# Designing a minibinder against an SseB family protein

How can a small protein cover a surface where hydrophobic side chains lie among arginines and lysines? Burying the first without leaving the second short of polar partners is the problem posed by this site on an SseB family protein from Corallococcus.

Target sequence: MEMAEMGKDEFVQKVAERLARMPKDTAPTGEPYHLLEAATADGELLGQFWMEGPEGGLPVFQSRADALMAVRCMPLPSELGGYAEAAERWHIRALSGDEFRYFFLNPHVTLYVVLTVLESGIETRPL

Starting binder, 67 residues in two helices: SEEAADEMLRAFAEMLREIIENLIADYKIELKVLPKQGVSEEIIKAYERRLKDAQEFLEDIEIYLAS

Computed backbone of the complex, before any changes:
Amino acid sequence: MEMAEMGKDEFVQKVAERLARMPKDTAPTGEPYHLLEAATADGELLGQFWMEGPEGGLPVFQSRADALMAVRCMPLPSELGGYAEAAERWHIRALSGDEFRYFFLNPHVTLYVVLTVLESGIETRPL
Amino acid sequence: SEEAADEMLRAFAEMLREIIENLIADYKIELKVLPKQGVSEEIIKAYERRLKDAQEFLEDIEIYLAS
């Protein structure tokens, strides 16, 4: 392998430029909150949310970036049990303001903001 | 060392590829679902732009990894 046109310095520069232009914390719908929904390998949504918060509550992320990093550290739905057999990946779903209010006001759902995802578990706070 | 640093950078690029591939898949799903939810054309166009930007980012990553 000889020195290619995209060497390491050029790559680092392009990454910095791409990250500077990326949306920081919000979905185009304006709300920052994201949750995880189980999906098939083909991307079909299964209606099952990641509900592994304290007391079975619904963890939410304050940005897509936080959710993307968390998914890398998490078991797949197939590895957790309790999800449909076709559930092979997590989809990061942005909540609209109306969806967020629906969950927030639902007495059967407790929302938790995810602060950190570790191998040993998740760190959350109540919303 | 230089060799260790180069190896770390390639591992980082492979991690980024995975992250951006997931982002692209998520945006494609959003674009299938959002019209059914009645969101504005402006929001749909914002997701389309984000998808295109992510695809271009992936292309840059793949050029580096192939180099």

Structures and outcomes here are computed rather than measured, with each effect resting on a model's assessment of the predicted interface. Every round is compared with the working design, the best so far. Substitutions are always in the binder, and target residues are identified as such.

## Round 1

What does R50P/Y64I do to the starting design?

Prediction: The pair is expected to hurt badly, leaving no reliable pose. R50 originally lies against target P23 and P28 and hydrogen-bonds to the target's T26 backbone, while Y64 covers target M6, G7, K8 and F11. Proline may disrupt helix 2, and isoleucine lacks tyrosine's broad face; either could be responsible.

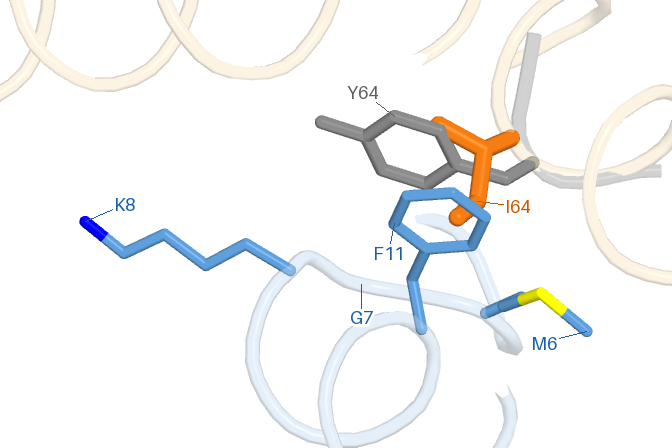
Y64I overlaid on the earlier pose near target M6, G7, K8 and F11, with the old side chain gray, the new orange and target residues blue. The close-ups each come from a single predicted structure, whose polar contacts are dashed; only those that persist from model to model count as bonds in the text.

## Round 2

How does I19L/K32D fare?

Prediction: It is expected to hurt greatly. I19 rests against target L68, M69 and R72, and K32 grazes target G43 and E44. The variant cannot be placed with confidence, so a poorly fitting leucine and repulsion between aspartate and target E44 are only possibilities.

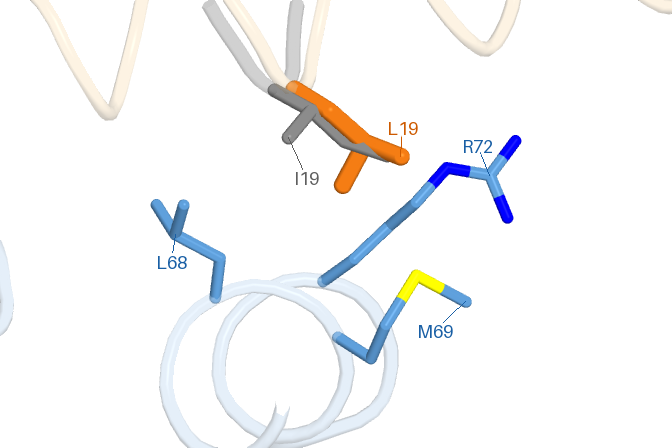
I19L beside target L68, M69 and R72.

## Round 3

What follows from E3N/N22Y?

Prediction: These substitutions are expected to help, and both enter the working design. Position 3 has no stable target contact before or after. N22 only brushes target L68 and R89, whereas Y22 sits against target L68, V71, R89 and I92 and hydrogen-bonds to the target's W90 backbone. A hydroxyl-bearing ring plausibly suits this mixed patch, though the pair does not isolate its effect.

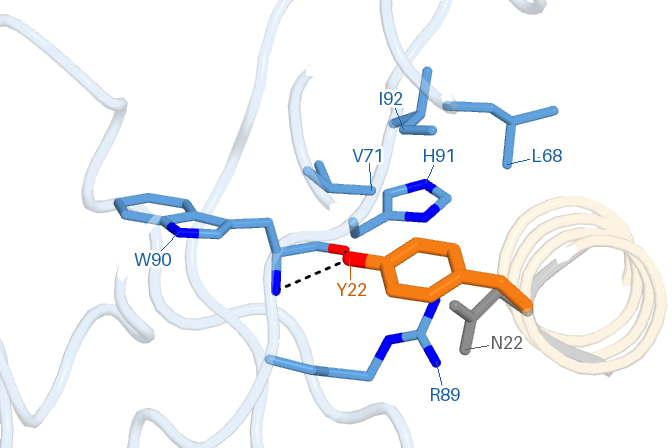
N22Y among target L68, V71, R89, W90 and I92.

## Round 4

Does K32R make a difference?

Prediction: It is expected to be neutral, so K32 stays. Lysine's hydrogen bond to the target's D42 backbone gives way to one with the target's G43 backbone, plus a salt bridge to target E44. These arrangements may be worth about the same.

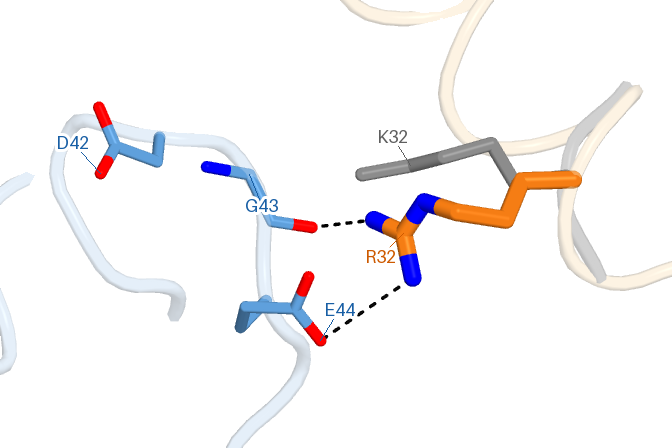
K32R near target D42, G43 and E44.

## Round 5

What happens with Y22S?

Prediction: This single substitution is expected to hurt severely, and the pose becomes uncertain. Serine keeps a hydroxyl but is probably too short to reach the target's W90 backbone or replace the ring against target L68, V71, R89 and I92.

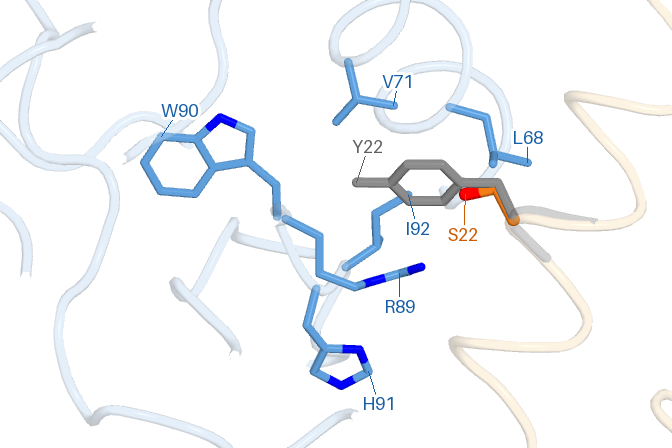
Y22S overlaid on the earlier pose near target L68, V71, W90 and I92.

## Round 6

How does the design respond to D26V/R50K?

Prediction: Expect it to hurt greatly, with no dependable pose. D26 forms salt bridges with target R64 and R89 and hydrogen bonds with target H91 and the I92 backbone. Valine's side chain can make none of these. Lysine may also alter position 50's contacts with the target's P23–P28 loop, so the cause is unresolved.

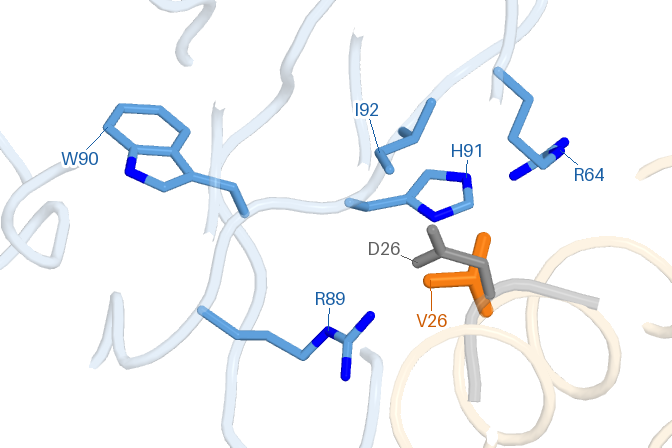
D26V overlaid on the earlier pose near target R64, R89, H91 and I92.

## Round 7

What is the effect of F57R/I63Q?

Prediction: Together they are expected to hurt badly. F57 lies on target V15 and R18, and I63 on target A4, E5 and M6. No trustworthy pose emerges, but both replacements are more polar, and arginine could be repelled by target R18.

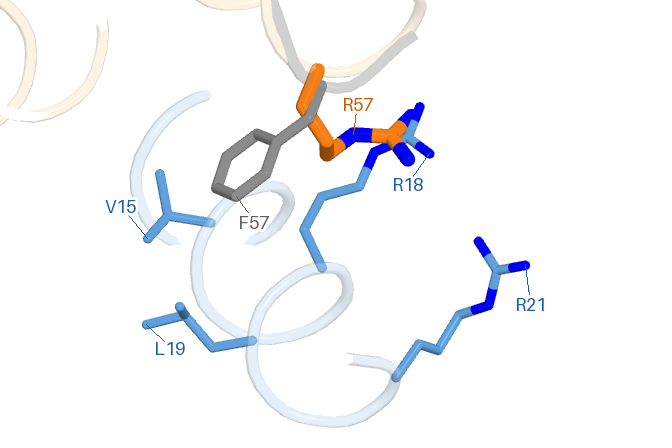
F57R overlaid on the earlier pose near target V15, R18, L19 and R21.

## Round 8

Where does L23F/Y27W lead?

Prediction: This pair is expected to hurt severely, leaving the binder's placement unclear. L23 meets target R64 and L68, and Y27 leans on the same arginine. Two larger side chains a helical turn apart may crowd this spot.

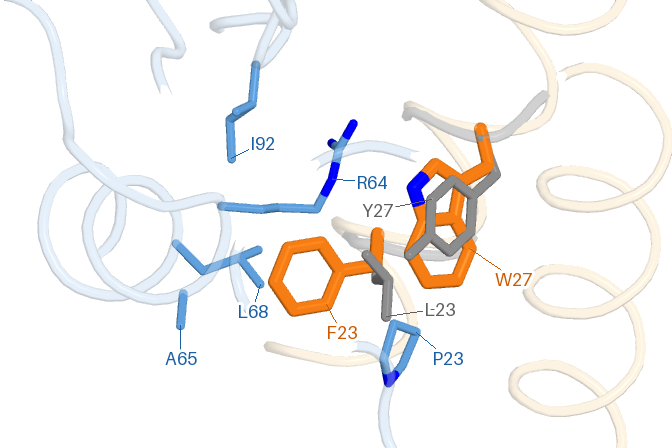
L23F/Y27W overlaid on the earlier pose near target P23, R64, A65, L68 and I92.

## Round 9

What about Y47H/F57T?

Prediction: It is expected to hurt a great deal, and no convincing complex emerges. Y47 covers target P28, while F57 covers target V15 and R18. Smaller, more polar replacements probably surrender packing at one or both sites.

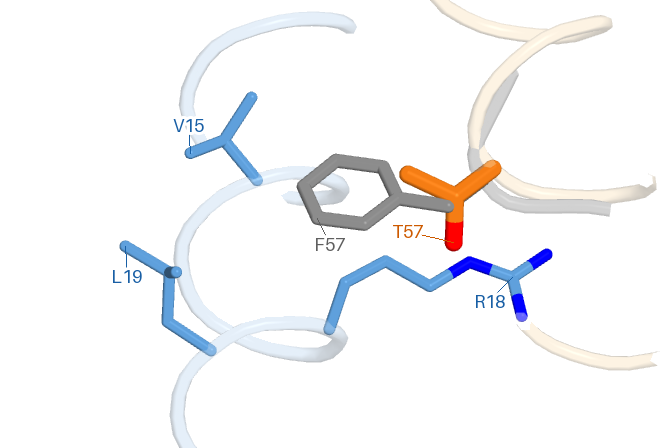
F57T overlaid on the earlier pose near target V15, R18 and L19.

## Round 10

How does L16A/Y64G compare?

Prediction: The combination is expected to hurt. A16 only skims target V15 and L19, where leucine sat firmly on the valine. G64 trades tyrosine's packing for glancing contact with target M3 and F11. Elsewhere, binder F12 gains contact with target V12 and V15 while binder E56 loses its salt bridge to target R18, suggesting a shifted interface.

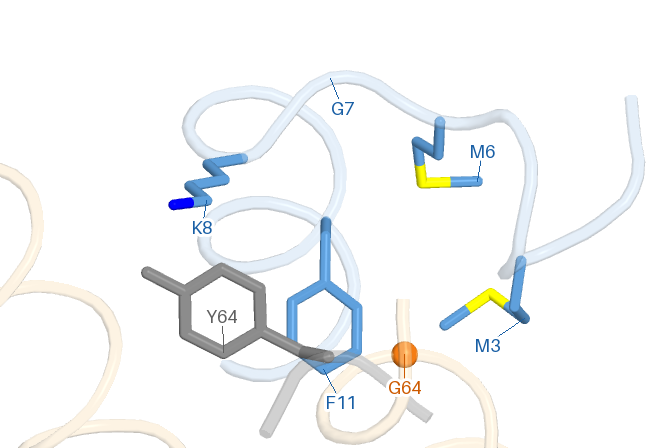
Y64G near target M3, M6, G7, K8 and F11.

## Round 11

What does L9D change?

Prediction: It is expected to hurt greatly. Leucine nestles against target K8, F11 and V12; aspartate keeps only the lysine, forming a salt bridge, while binder D6 loses its own bridge to that residue. The new charge pair apparently cannot repay the lost hydrophobic packing.

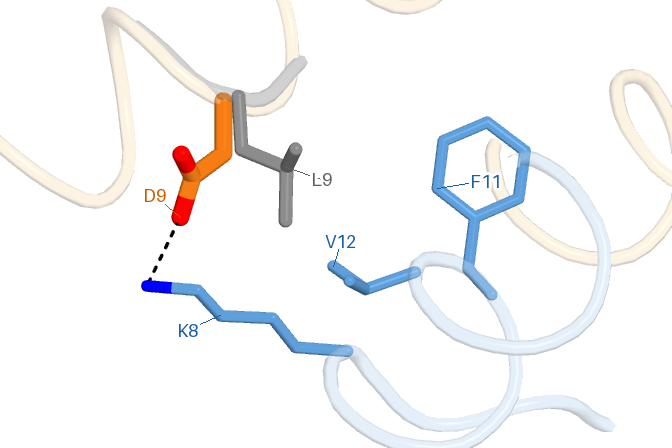
L9D beside target K8, F11 and V12.

## Round 12

How does Y64V fare?

Prediction: Valine is expected to hurt badly, with no reliable pose. It probably cannot span target M6, G7, K8 and F11 as tyrosine does. Lost contacts alone do not explain why the glycine-containing variant in round 10 suffers less.

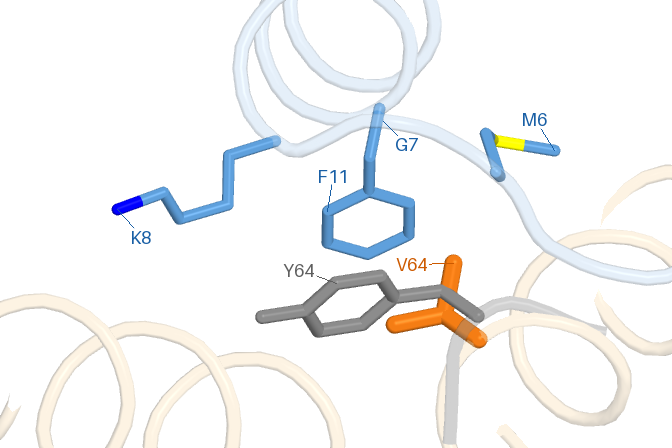
Y64V near target M6, G7, K8 and F11.

## Round 13

What comes of A25W/D30's precursor change, written A25W/E30D?

Prediction: The pair is expected to help and joins the working design. A25 scarcely reaches target R89, but W25 spreads over target A39, G43, R89, W90 and H91 and hydrogen-bonds to the target's A41 backbone. D30 retains glutamate's salt bridge to target R64 and hydrogen bond to target H91. The broad indole may outweigh packing lost elsewhere, including binder L23's against target R64, but neither substitution is tested alone.

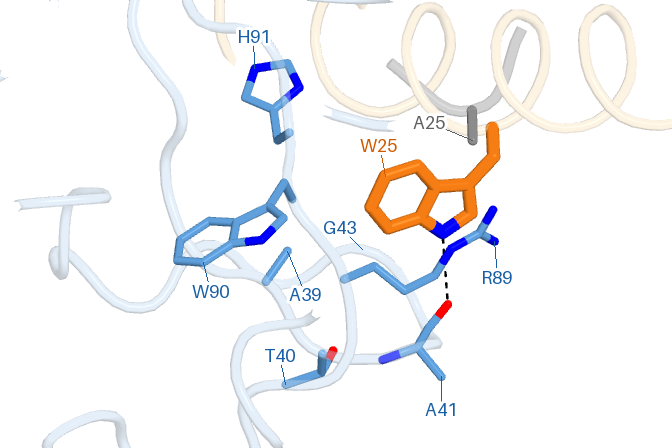
A25W among target A39, A41, G43, R89, W90 and H91.

## Round 14

What results from L16A/L23A?

Prediction: Expect these alanines to hurt severely. Position 16 loses target V15, position 23 loses target L68, and binder L9 and A13 come away from target F11. Methyl groups seem too short to fill in for the leucines, although each one's share is unknown.

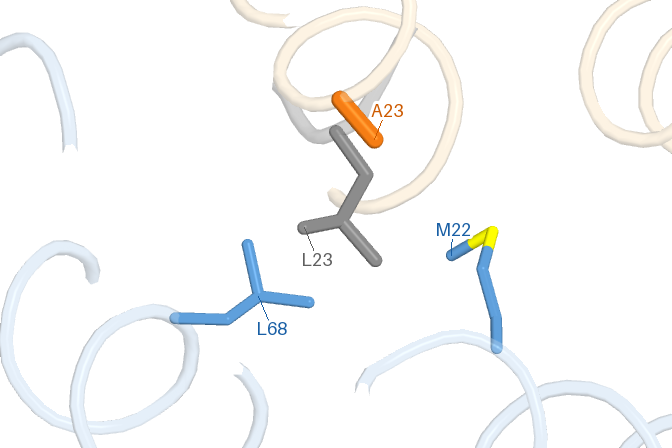
L23A near target M22 and L68.

## Round 15

Does D6Q matter?

Prediction: Little change is expected, and D6 stays. Glutamine gives up the salt bridge to target K8 and finds no lasting contact, suggesting that this charge pair contributes little.

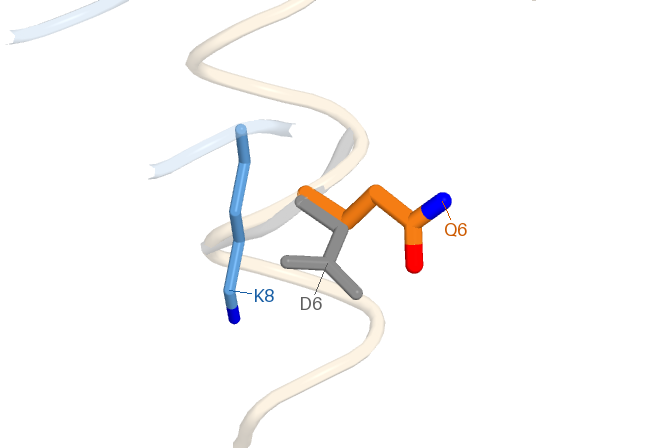
D6Q beside target K8.

## Round 16

How does D60E/Y64R affect the design?

Prediction: It is expected to hurt greatly. D60 touches target M6 and K14 and pairs with target R18, while Y64 covers the patch around target F11. Neither replacement holds a steady contact. The new arginine may be repelled by target K8, though the longer glutamate could also fit poorly.

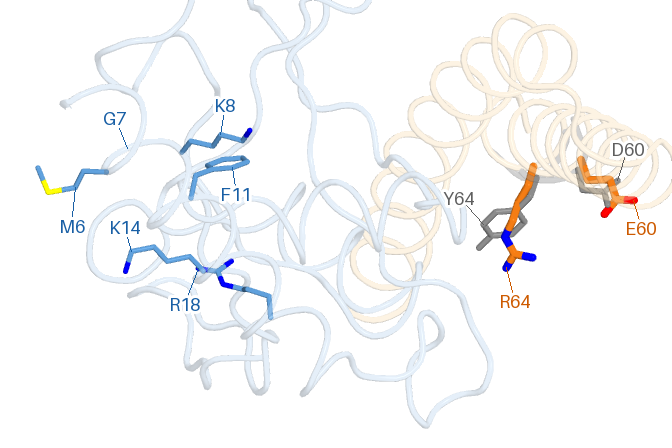
D60E/Y64R near target M6, K8, F11, K14 and R18.

## Round 17

What happens with W25I/D30Y?

Prediction: These substitutions are expected to hurt badly, leaving the pose in doubt. Isoleucine lacks tryptophan's broad surface and a side-chain donor for the target's A41 backbone, while tyrosine cannot replace D30's salt bridge to target R64. Either loss could matter.

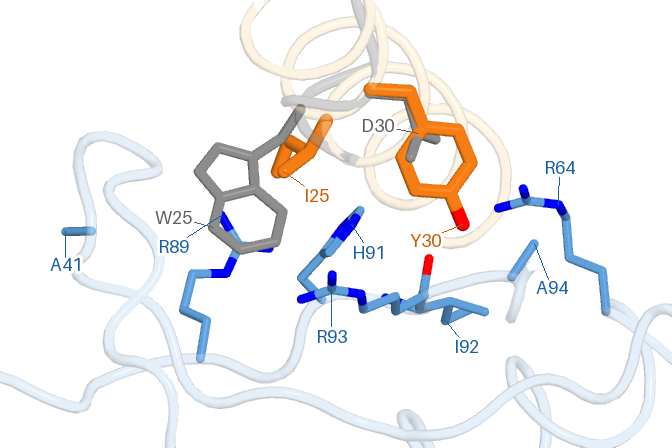
W25I/D30Y overlaid on the earlier pose near target A41, R64, R89 and H91.

## Round 18

What does R50H do?

Prediction: Histidine is expected to help and is kept. Both side chains rest on target P23, but in the working design R50 also lies close to target R64. A mostly neutral histidine probably relieves that repulsion. Binder Q37 gains hydrogen bonds to target E99 and the A94 backbone, and binder V39 meets target P28, although binder D30 loses its hydrogen bond to target H91.

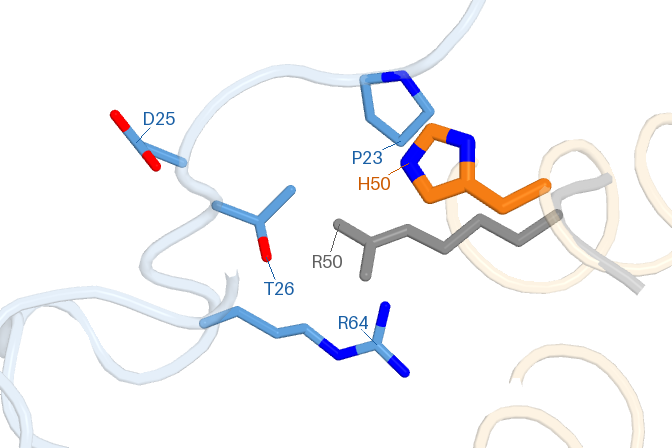
R50H near target P23, D25, T26 and R64.

## What this target wants

The best design carries E3N/N22Y/A25W/E30D/R50H. It is predicted to be far better than the start, with a confidently modelled interface.

Final sequence: SENAADEMLRAFAEMLREIIEYLIWDYKIDLKVLPKQGVSEEIIKAYERHLKDAQEFLEDIEIYLAS

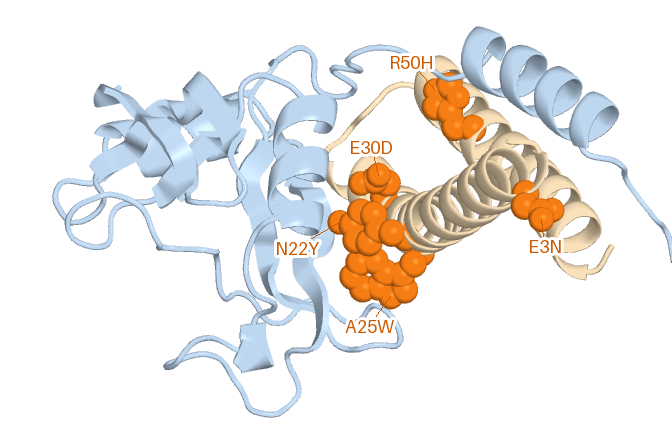
The final complex, with the target pale blue, the binder pale orange and side chains that differ from the start as orange spheres.

On binder helix 1, the predictions favor aromatics that both pack and hydrogen-bond to backbone: Y22 by target L68 and W90, and probably W25 by target A41 and H91. They also favor hydrophobic cover around target F11, from binder L9 and Y64. Paired substitutions suggest, less directly, keeping binder L16 and F57 on target V15, binder L23 on target L68, and the binder acids D26 and D30 by target R64. At binder position 50, histidine is preferred to arginine.

The predictions argue against shrinking the aromatic side chains, putting charge into hydrophobic contacts, or bringing positive charge close to target arginines. Peripheral charge pairs at binder positions 6 and 32 appear to matter much less than well-fitted packing.